# Mutating a nanobody against a DUF3846 protein

The target is a DUF3846 domain-containing protein from Anaerotruncus colihominis.

Target sequence: MKMRILKVEPGQAPYVKDIPNTLESIQEEVGGGFFEQLYVGNGIILCCNDEGKLNGMEPNRRFDNDIIFGPFFLVGDSGFGDFISLTDKQLARGMEAFVALGQSTGN

Starting nanobody, numbered sequentially rather than by an antibody scheme: QVQLVESGGGLVQAGGSLRLSCAASGITFRIFSMAWYRQDPGKQRALVARIHTTGIAQYDDSVKGRFTISRDNAKNTVHLQMNSLKPEDTAVYYCNAKTLTRRDNYWGQGTQVTVSS

Every structure and change in binding described here is a prediction, not a measurement.

## Tyr59Phe + Arg102Tyr

The nanobody's Tyr59, in CDR2, only grazes target Phe34. Arg102, in CDR3, forms salt bridges with target Glu36 and Asp66 and rests against Leu38.

The mutant is strongly disfavored by the calculation, and the starting design remains the running best. No reliable binding pose emerges. Tyrosine cannot replace arginine's positive charge between two carboxylates, which is the likelier cause, although the two mutations are not separated.

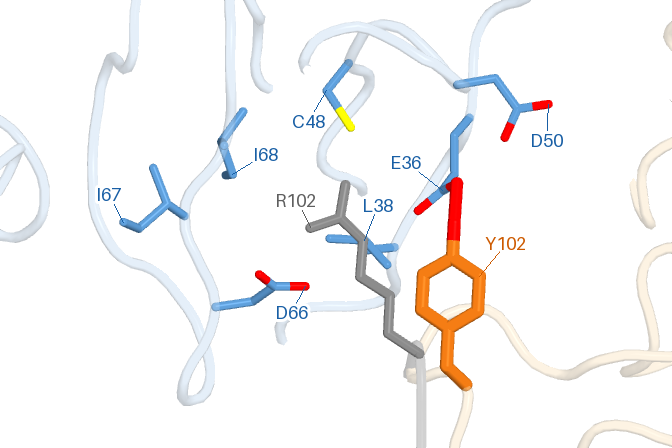
Arg102Tyr, with the old side chain gray, the new one orange and target residues blue, including Glu36, Leu38 and Asp66. Each close-up shows one of several predicted models, with close polar atoms joined by dashes; the discussion ignores those that don't recur across predictions.

## Arg50Glu + Thr54Val

In CDR2, Arg50 lies against target Phe34 and pairs with target Asp50, while Thr54 touches target Gly81.

This pair is predicted to bind far more weakly and is dropped. The nanobody cannot be placed with confidence. The charge reversal probably matters most, since it would turn an attraction to target Asp50 into a repulsion.

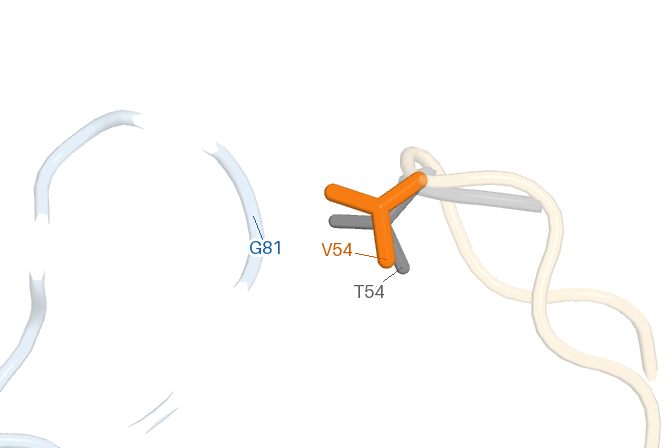
Thr54Val beside target Gly81, with the mutant overlaid on the earlier design's pose.

## Ile56Met + Thr101Ser

Ile56, in CDR2, has no consistent contact with the target, and Thr101, in CDR3, only brushes target Asp64.

The calculation favors this mutant, which becomes the running best. Met56 reaches target Phe35, the nanobody's His52 gains a hydrogen bond to target Gln37, and Ser101 stays as peripheral as the threonine. The contacts suggest that methionine's longer, flexible side chain finds a nonpolar surface beyond isoleucine's reach, but neither mutation is tested alone.

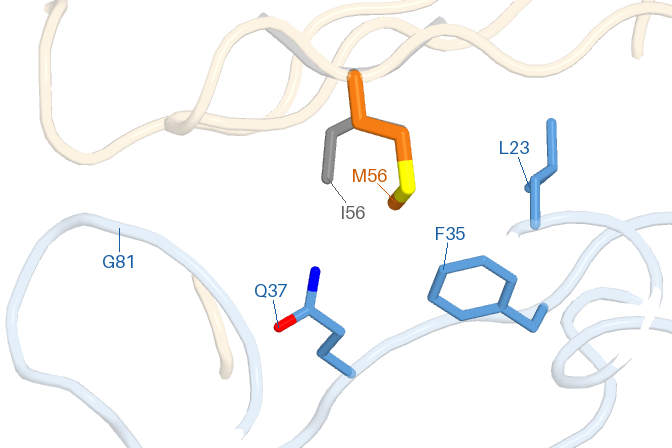
Ile56Met with target Leu23, Phe35, Gln37 and Gly81.

## Lys98Tyr + Arg102Asn

Lys98, in CDR3, makes salt bridges with target Glu36 and Asp50. Arg102 pairs with target Glu36 and Asp66, touches Leu38 and, in the running best, hydrogen-bonds to the backbone of Ile67.

Predicted binding is much weaker, so neither mutation is kept. No dependable complex is found, plausibly because two neutral side chains leave a cluster of target acids short of positive partners.

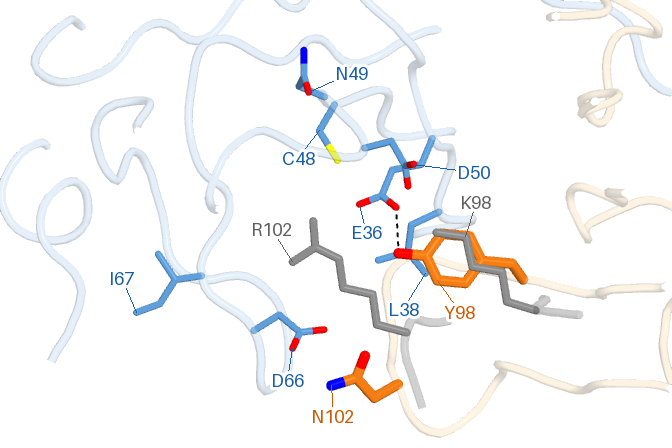
Lys98Tyr + Arg102Asn near target Glu36, Asp50, Asp66 and Ile67.

## Tyr59Val + Leu100Ser

The nanobody's Tyr59 sits at the edge of target Phe34. Leu100, in CDR3, lies across target Gln37, Leu38 and Tyr39, and its backbone hydrogen-bonds to that of Tyr39.

The mutant is disfavored by the calculation and set aside. Ser100 still meets Leu38 and Tyr39 but loses Gln37 and the backbone bond. Val59 remains marginal, and framework Leu47 picks up target Glu51. A small polar serine probably covers this largely nonpolar strand less well than leucine, though Val59 may share the cost.

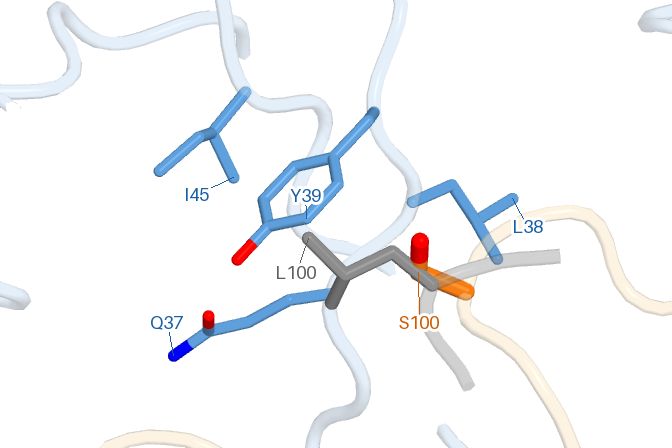
Leu100Ser with target Gln37, Leu38, Tyr39 and Ile45.

## Thr54Val + Arg103Ser

The nanobody's Thr54 rests on target Gly81, and Arg103, in CDR3, forms a salt bridge with target Asp64.

The result is a large predicted loss of binding, and the running best stands. Yet CDR2 gains contacts: Val54 spreads over target Gly81, Asp82 and Phe83, His52 bonds to the backbone of target Phe35, Thr53 bonds to target Gln37, and Met56 meets target Ile26. Ser103 loses its hold on the target. The missing salt bridge may outweigh those gains, a reminder that added contacts need not improve a design.

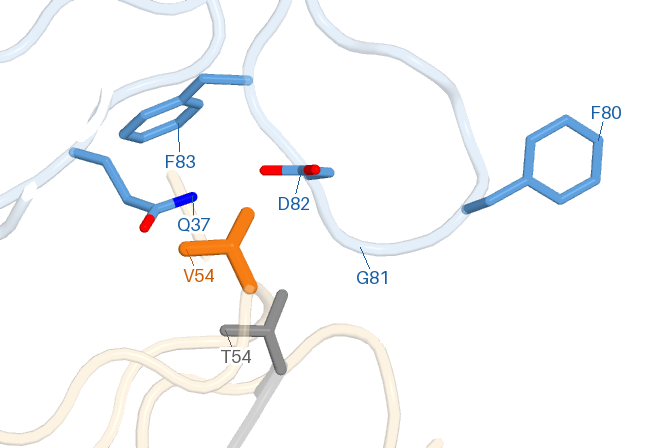
Thr54Val with target Gln37 and the loop from Phe80 to Phe83.

## Lys98Asn + Arg102His

Between them, the nanobody's Lys98 and Arg102 pair with target Glu36, Asp50 and Asp66.

The calculation strongly disfavors the mutant, which is discarded. Its position on the target is uncertain. Asparagine is neutral and histidine is mostly uncharged at neutral pH, so polarity alone appears insufficient for this acidic patch.

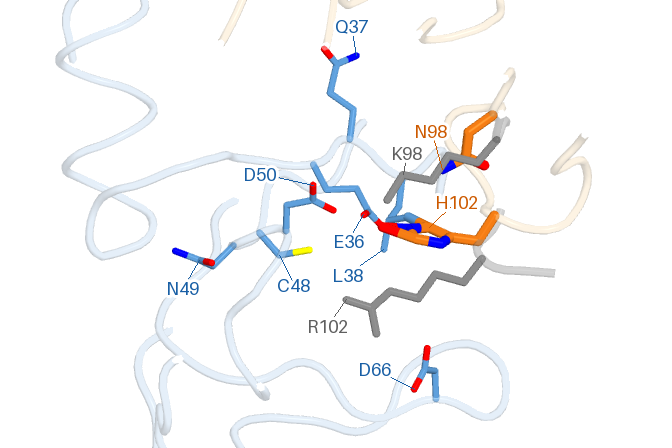
Lys98Asn + Arg102His near target Glu36, Leu38, Asp50 and Asp66.

## Thr54Ile + Ser101Gly

The nanobody's Thr54 contacts target Gly81, while Ser101 only skims target Asp64.

This mutant is predicted to bind much more weakly and is not carried forward. It has no trustworthy pose, and the modest old contacts do not explain the loss. Glycine might loosen CDR3 beside its arginines, or isoleucine might fit poorly in this version of CDR2.

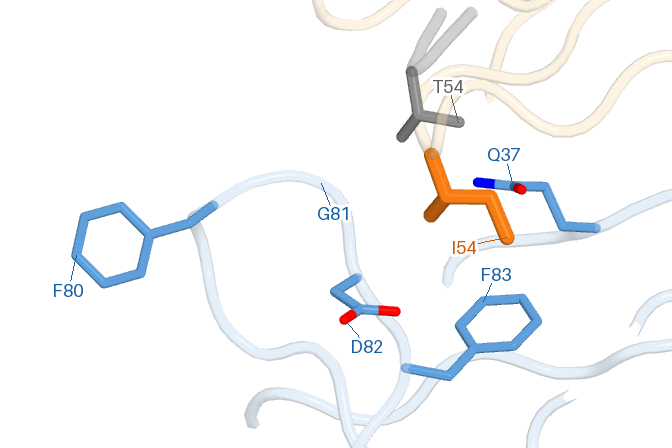
Thr54Ile near target Gln37, Gly81, Asp82 and Phe83.

## Gln58Trp + Arg103Thr

Gln58, in CDR2, nestles among target Leu23, Phe34 and Phe35, with hydrogen bonds to Gln27 and the Phe35 backbone. The nanobody's Arg103 pairs with target Asp64.

The pair is heavily disfavored by the calculation, leaving the running best unchanged. No convincing complex forms in the model. Tryptophan is probably too bulky to reproduce glutamine's bonds, and threonine cannot make the salt bridge; either could account for the loss.

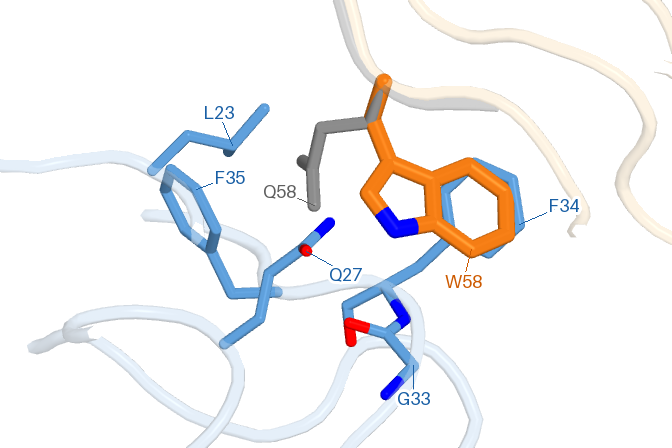
Gln58Trp overlaid on the earlier pose, among target Leu23, Gln27, Phe34 and Phe35.

## Gln58Ile + Lys98Tyr

The nanobody's Gln58 hydrogen-bonds to target Gln27 and the Phe35 backbone, and its Lys98 bridges target Glu36 and Asp50.

Binding is predicted to be far weaker, and both mutations are dropped. The pose is unresolved. Isoleucine might suit the nearby aromatic rings, but its side chain cannot hydrogen-bond, and tyrosine lacks lysine's charge. Two polar anchors are probably lost at once.

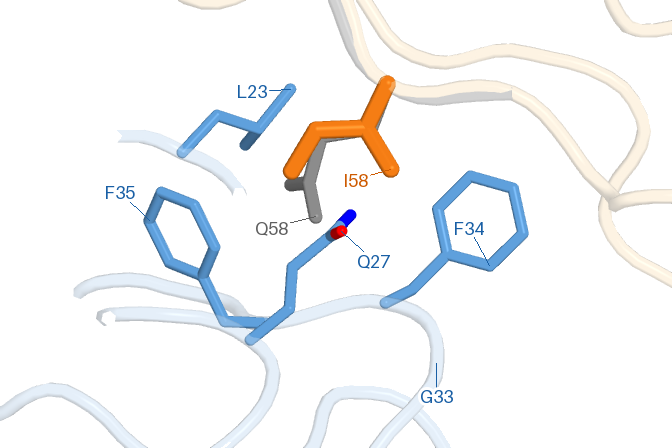
Gln58Ile superimposed on the earlier pose, with target Leu23, Gln27, Phe34 and Phe35.

## Tyr59Lys + Leu100Phe

The nanobody's Tyr59 lightly touches target Phe34. Its Leu100 covers target Gln37 to Tyr39 and shares a backbone hydrogen bond with Tyr39.

The mutant is predicted to bind more weakly, so the running best holds. Phe100 preserves leucine's contacts and Lys59 still grazes Phe34, so the contacts offer no explanation.

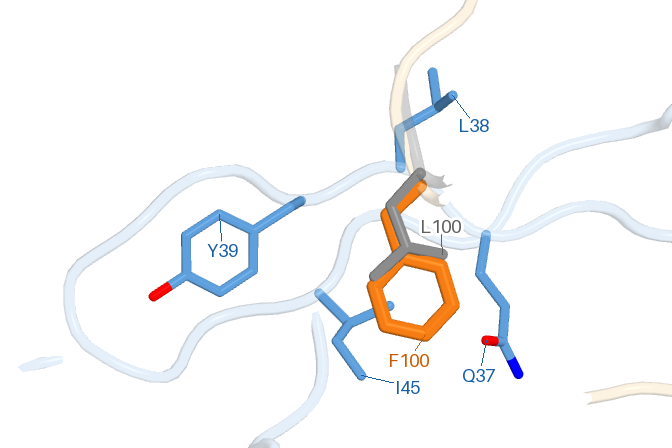
Leu100Phe beside target Gln37, Leu38, Tyr39 and Ile45.

## Met56Glu + Ala57Val + Gln58Leu + Arg102Tyr

In CDR2, Met56 leans on target Phe35, Ala57 brushes target Leu23, and Gln58 bonds to target Gln27 and the Phe35 backbone. In CDR3, Arg102 bridges target Glu36 and Asp66.

The calculation disfavors this combination by a wide margin, and none of it is kept. There is no reliable pose to inspect. Plausible causes include a charge placed against a nonpolar surface, lost hydrogen bonds at position 58 and lost salt bridges at position 102.

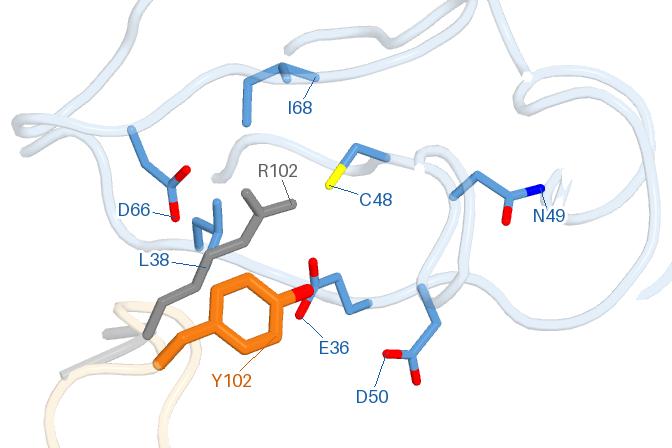
Arg102Tyr overlaid on the earlier pose, near target Glu36, Leu38 and Asp66.

## Arg102Lys + Arg103Thr

The nanobody's Arg102 engages target Glu36, Asp66, Leu38 and the Ile67 backbone, while Arg103 pairs with target Asp64.

Predicted binding falls sharply, and the mutant is rejected. Lys102 only just reaches Asp66, and Thr103 has no lasting contact. Charge alone may not suffice at position 102, where arginine's broad guanidinium group can engage several partners, but the simultaneous loss of Arg103 clouds that inference.

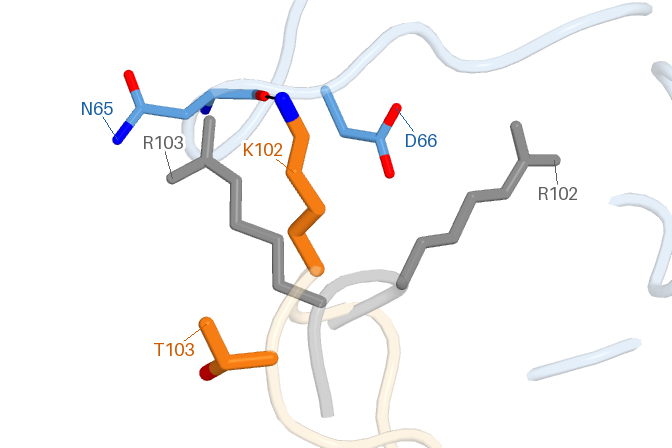
Arg102Lys + Arg103Thr by target Asn65 and Asp66, with the old nanobody overlaid on the new pose.

## Thr53Asp + Thr54Ile + Gln58Glu + Lys98Arg

In CDR2, Thr53 has no stable target contact, Thr54 touches target Gly81, and Gln58 bonds to target Gln27 and the Phe35 backbone. In CDR3, Lys98 pairs with target Glu36 and Asp50.

The mutant is predicted to bind more tightly, and all four mutations join Met56 and Ser101 in the running best. Asp53 hydrogen-bonds to target Gln37, and Ile54 adds target Phe83. Glu58 and Arg98 retain their predecessors' interactions. Elsewhere, Met56 gains target Leu23 and Ile26, and Arg102 settles against target Glu36.

The likely benefit is that new contacts arrive while the anchors survive, though no single mutation can be credited. Ile54 also appears in the disfavored mutant with Gly101, so its companions seem to matter.

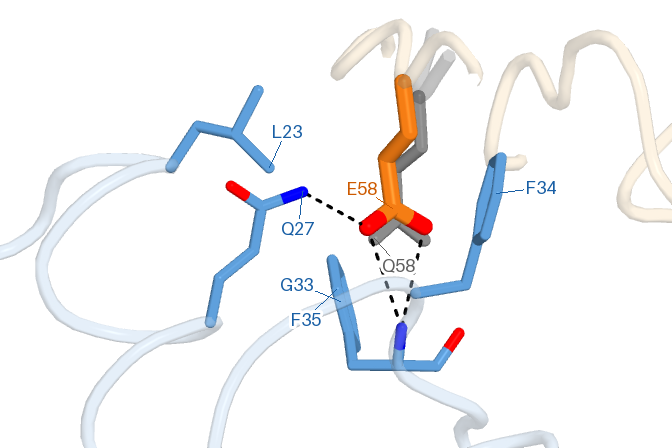
Gln58Glu among target Leu23, Gln27, Gly33, Phe34 and Phe35.

## Glu58Ile + Tyr59Leu

The nanobody's Glu58 sits against target Leu23, Phe34 and Phe35 and bonds to Gln27 and the Phe35 backbone. Its neighbor Tyr59 has only a glancing contact with target Phe34.

This mutant is strongly disfavored by the calculation and goes no further. It cannot be positioned reliably. As with the earlier hydrophobic replacements at position 58, the loss of a hydrogen-bonding tip is a likely cause.

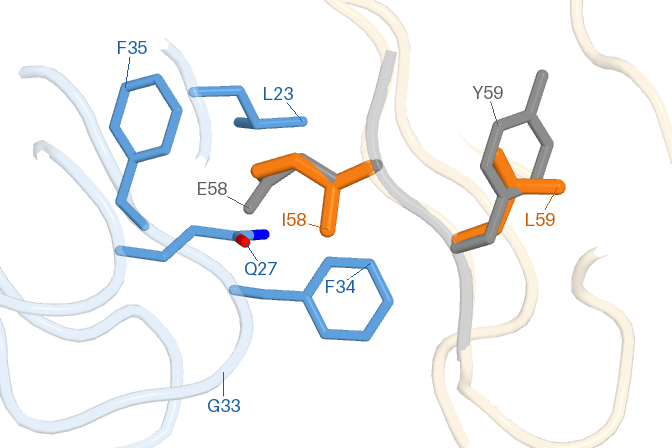
Glu58Ile + Tyr59Leu superimposed on the earlier pose, with target Leu23, Gln27, Phe34 and Phe35.

## Ile54His + Ser101Leu

The nanobody's Ile54 lies against target Gly81 and Phe83, and its Ser101 skims target Leu38 and Asp64.

The calculation predicts much weaker binding, so the running best is retained. Without a credible pose, the cause is unclear. Histidine may match the Phe83 surface less well than isoleucine, or leucine may crowd a CDR3 position suited to a small residue.

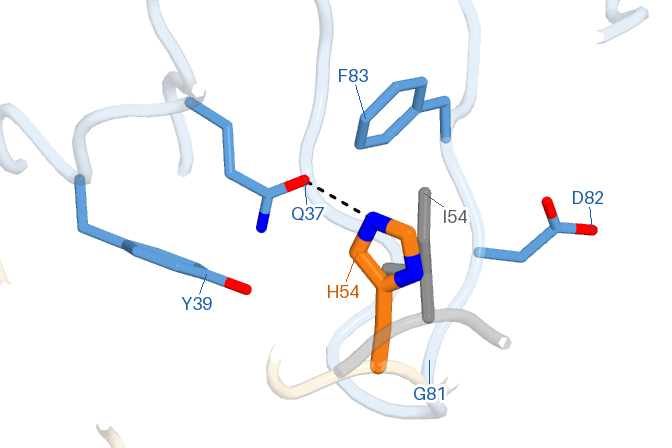
Ile54His near target Gln37, Tyr39, Gly81 and Phe83.

## Phe29Gly + Leu100Tyr

Phe29, in CDR1, makes no persistent target contact. Leu100, in CDR3, spans target Gln37 to Tyr39 and makes a backbone hydrogen bond with Tyr39.

The mutant is favored by the calculation and becomes the running best. Tyr100 rests on target Tyr39 and Ile45 and hydrogen-bonds to Asp77, giving up the backbone bond. Gly29 makes no steady contact, but nearby Arg30 now pairs with target Asp77, and Phe32 takes over target Gln37 and Leu38. The nanobody's Met56 loses target Phe35, and its Asp60 loses target Phe34.

Tyrosine's hydroxyl may supply what Phe100 lacks, and glycine may let CDR1 move toward the target. Neither effect is isolated.

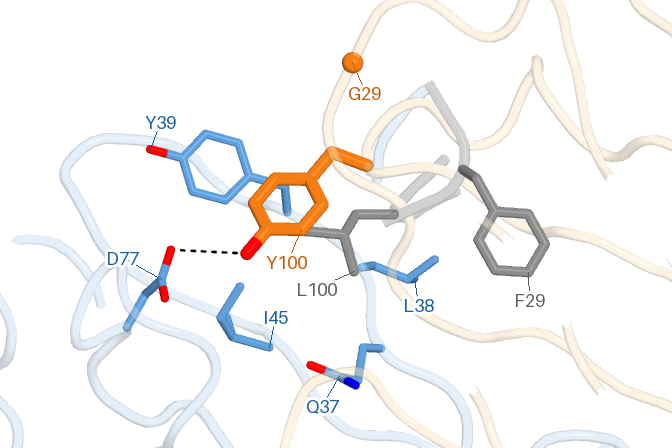
Phe29Gly + Leu100Tyr with target Gln37, Leu38, Tyr39, Ile45 and Asp77.

## The design and what the target wants

The overall best design carries Phe29Gly + Thr53Asp + Thr54Ile + Ile56Met + Gln58Glu + Lys98Arg + Leu100Tyr + Thr101Ser. It is predicted to bind far more tightly than the starting nanobody, and its interface is modelled with confidence.

Final sequence: QVQLVESGGGLVQAGGSLRLSCAASGITGRIFSMAWYRQDPGKQRALVARIHDIGMAEYDDSVKGRFTISRDNAKNTVHLQMNSLKPEDTAVYYCNARTYSRRDNYWGQGTQVTVSS

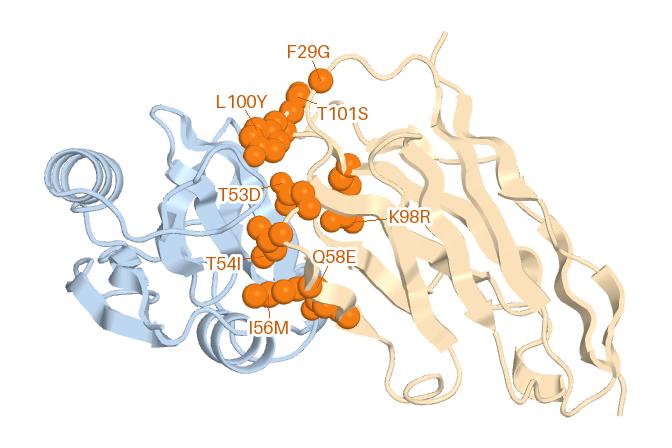
The whole final complex, with the target pale blue, the nanobody pale orange and the side chains that differ from the start as orange spheres.

Because mutations always come in groups here, preferences at single positions are inferences. Above all, the predictions favor long, positively charged side chains facing the target's acids: Arg50 at target Asp50, arginine or lysine at position 98 between target Glu36 and Asp50, and Arg102 at target Asp66. They also favor keeping Arg103, although its salt bridge to target Asp64 is not among the final contacts.

In CDR2, the predictions favor glutamine or glutamate at position 58, which can lie among target Leu23, Phe34 and Phe35 while hydrogen-bonding to Gln27. The nanobody's His52 and Asp53 supply polar partners for target Gln37. Nonpolar Ile54 meets the target loop from Gly81 to Phe83, and flexible Met56 reaches target Leu23 and Ile26. Along the target strand from Gln37 to Tyr39, the favored design places aromatic Phe32 and Tyr100, with Tyr100 and Arg30 both engaging target Asp77.

The predictions argue against removing or reversing the positive anchors, putting a hydrophobic residue at position 58, or shrinking position 100 to serine. Glycine or leucine at position 101 and replacements of Tyr59 occur only in disfavored mutants, so even these lightly contacting positions call for caution.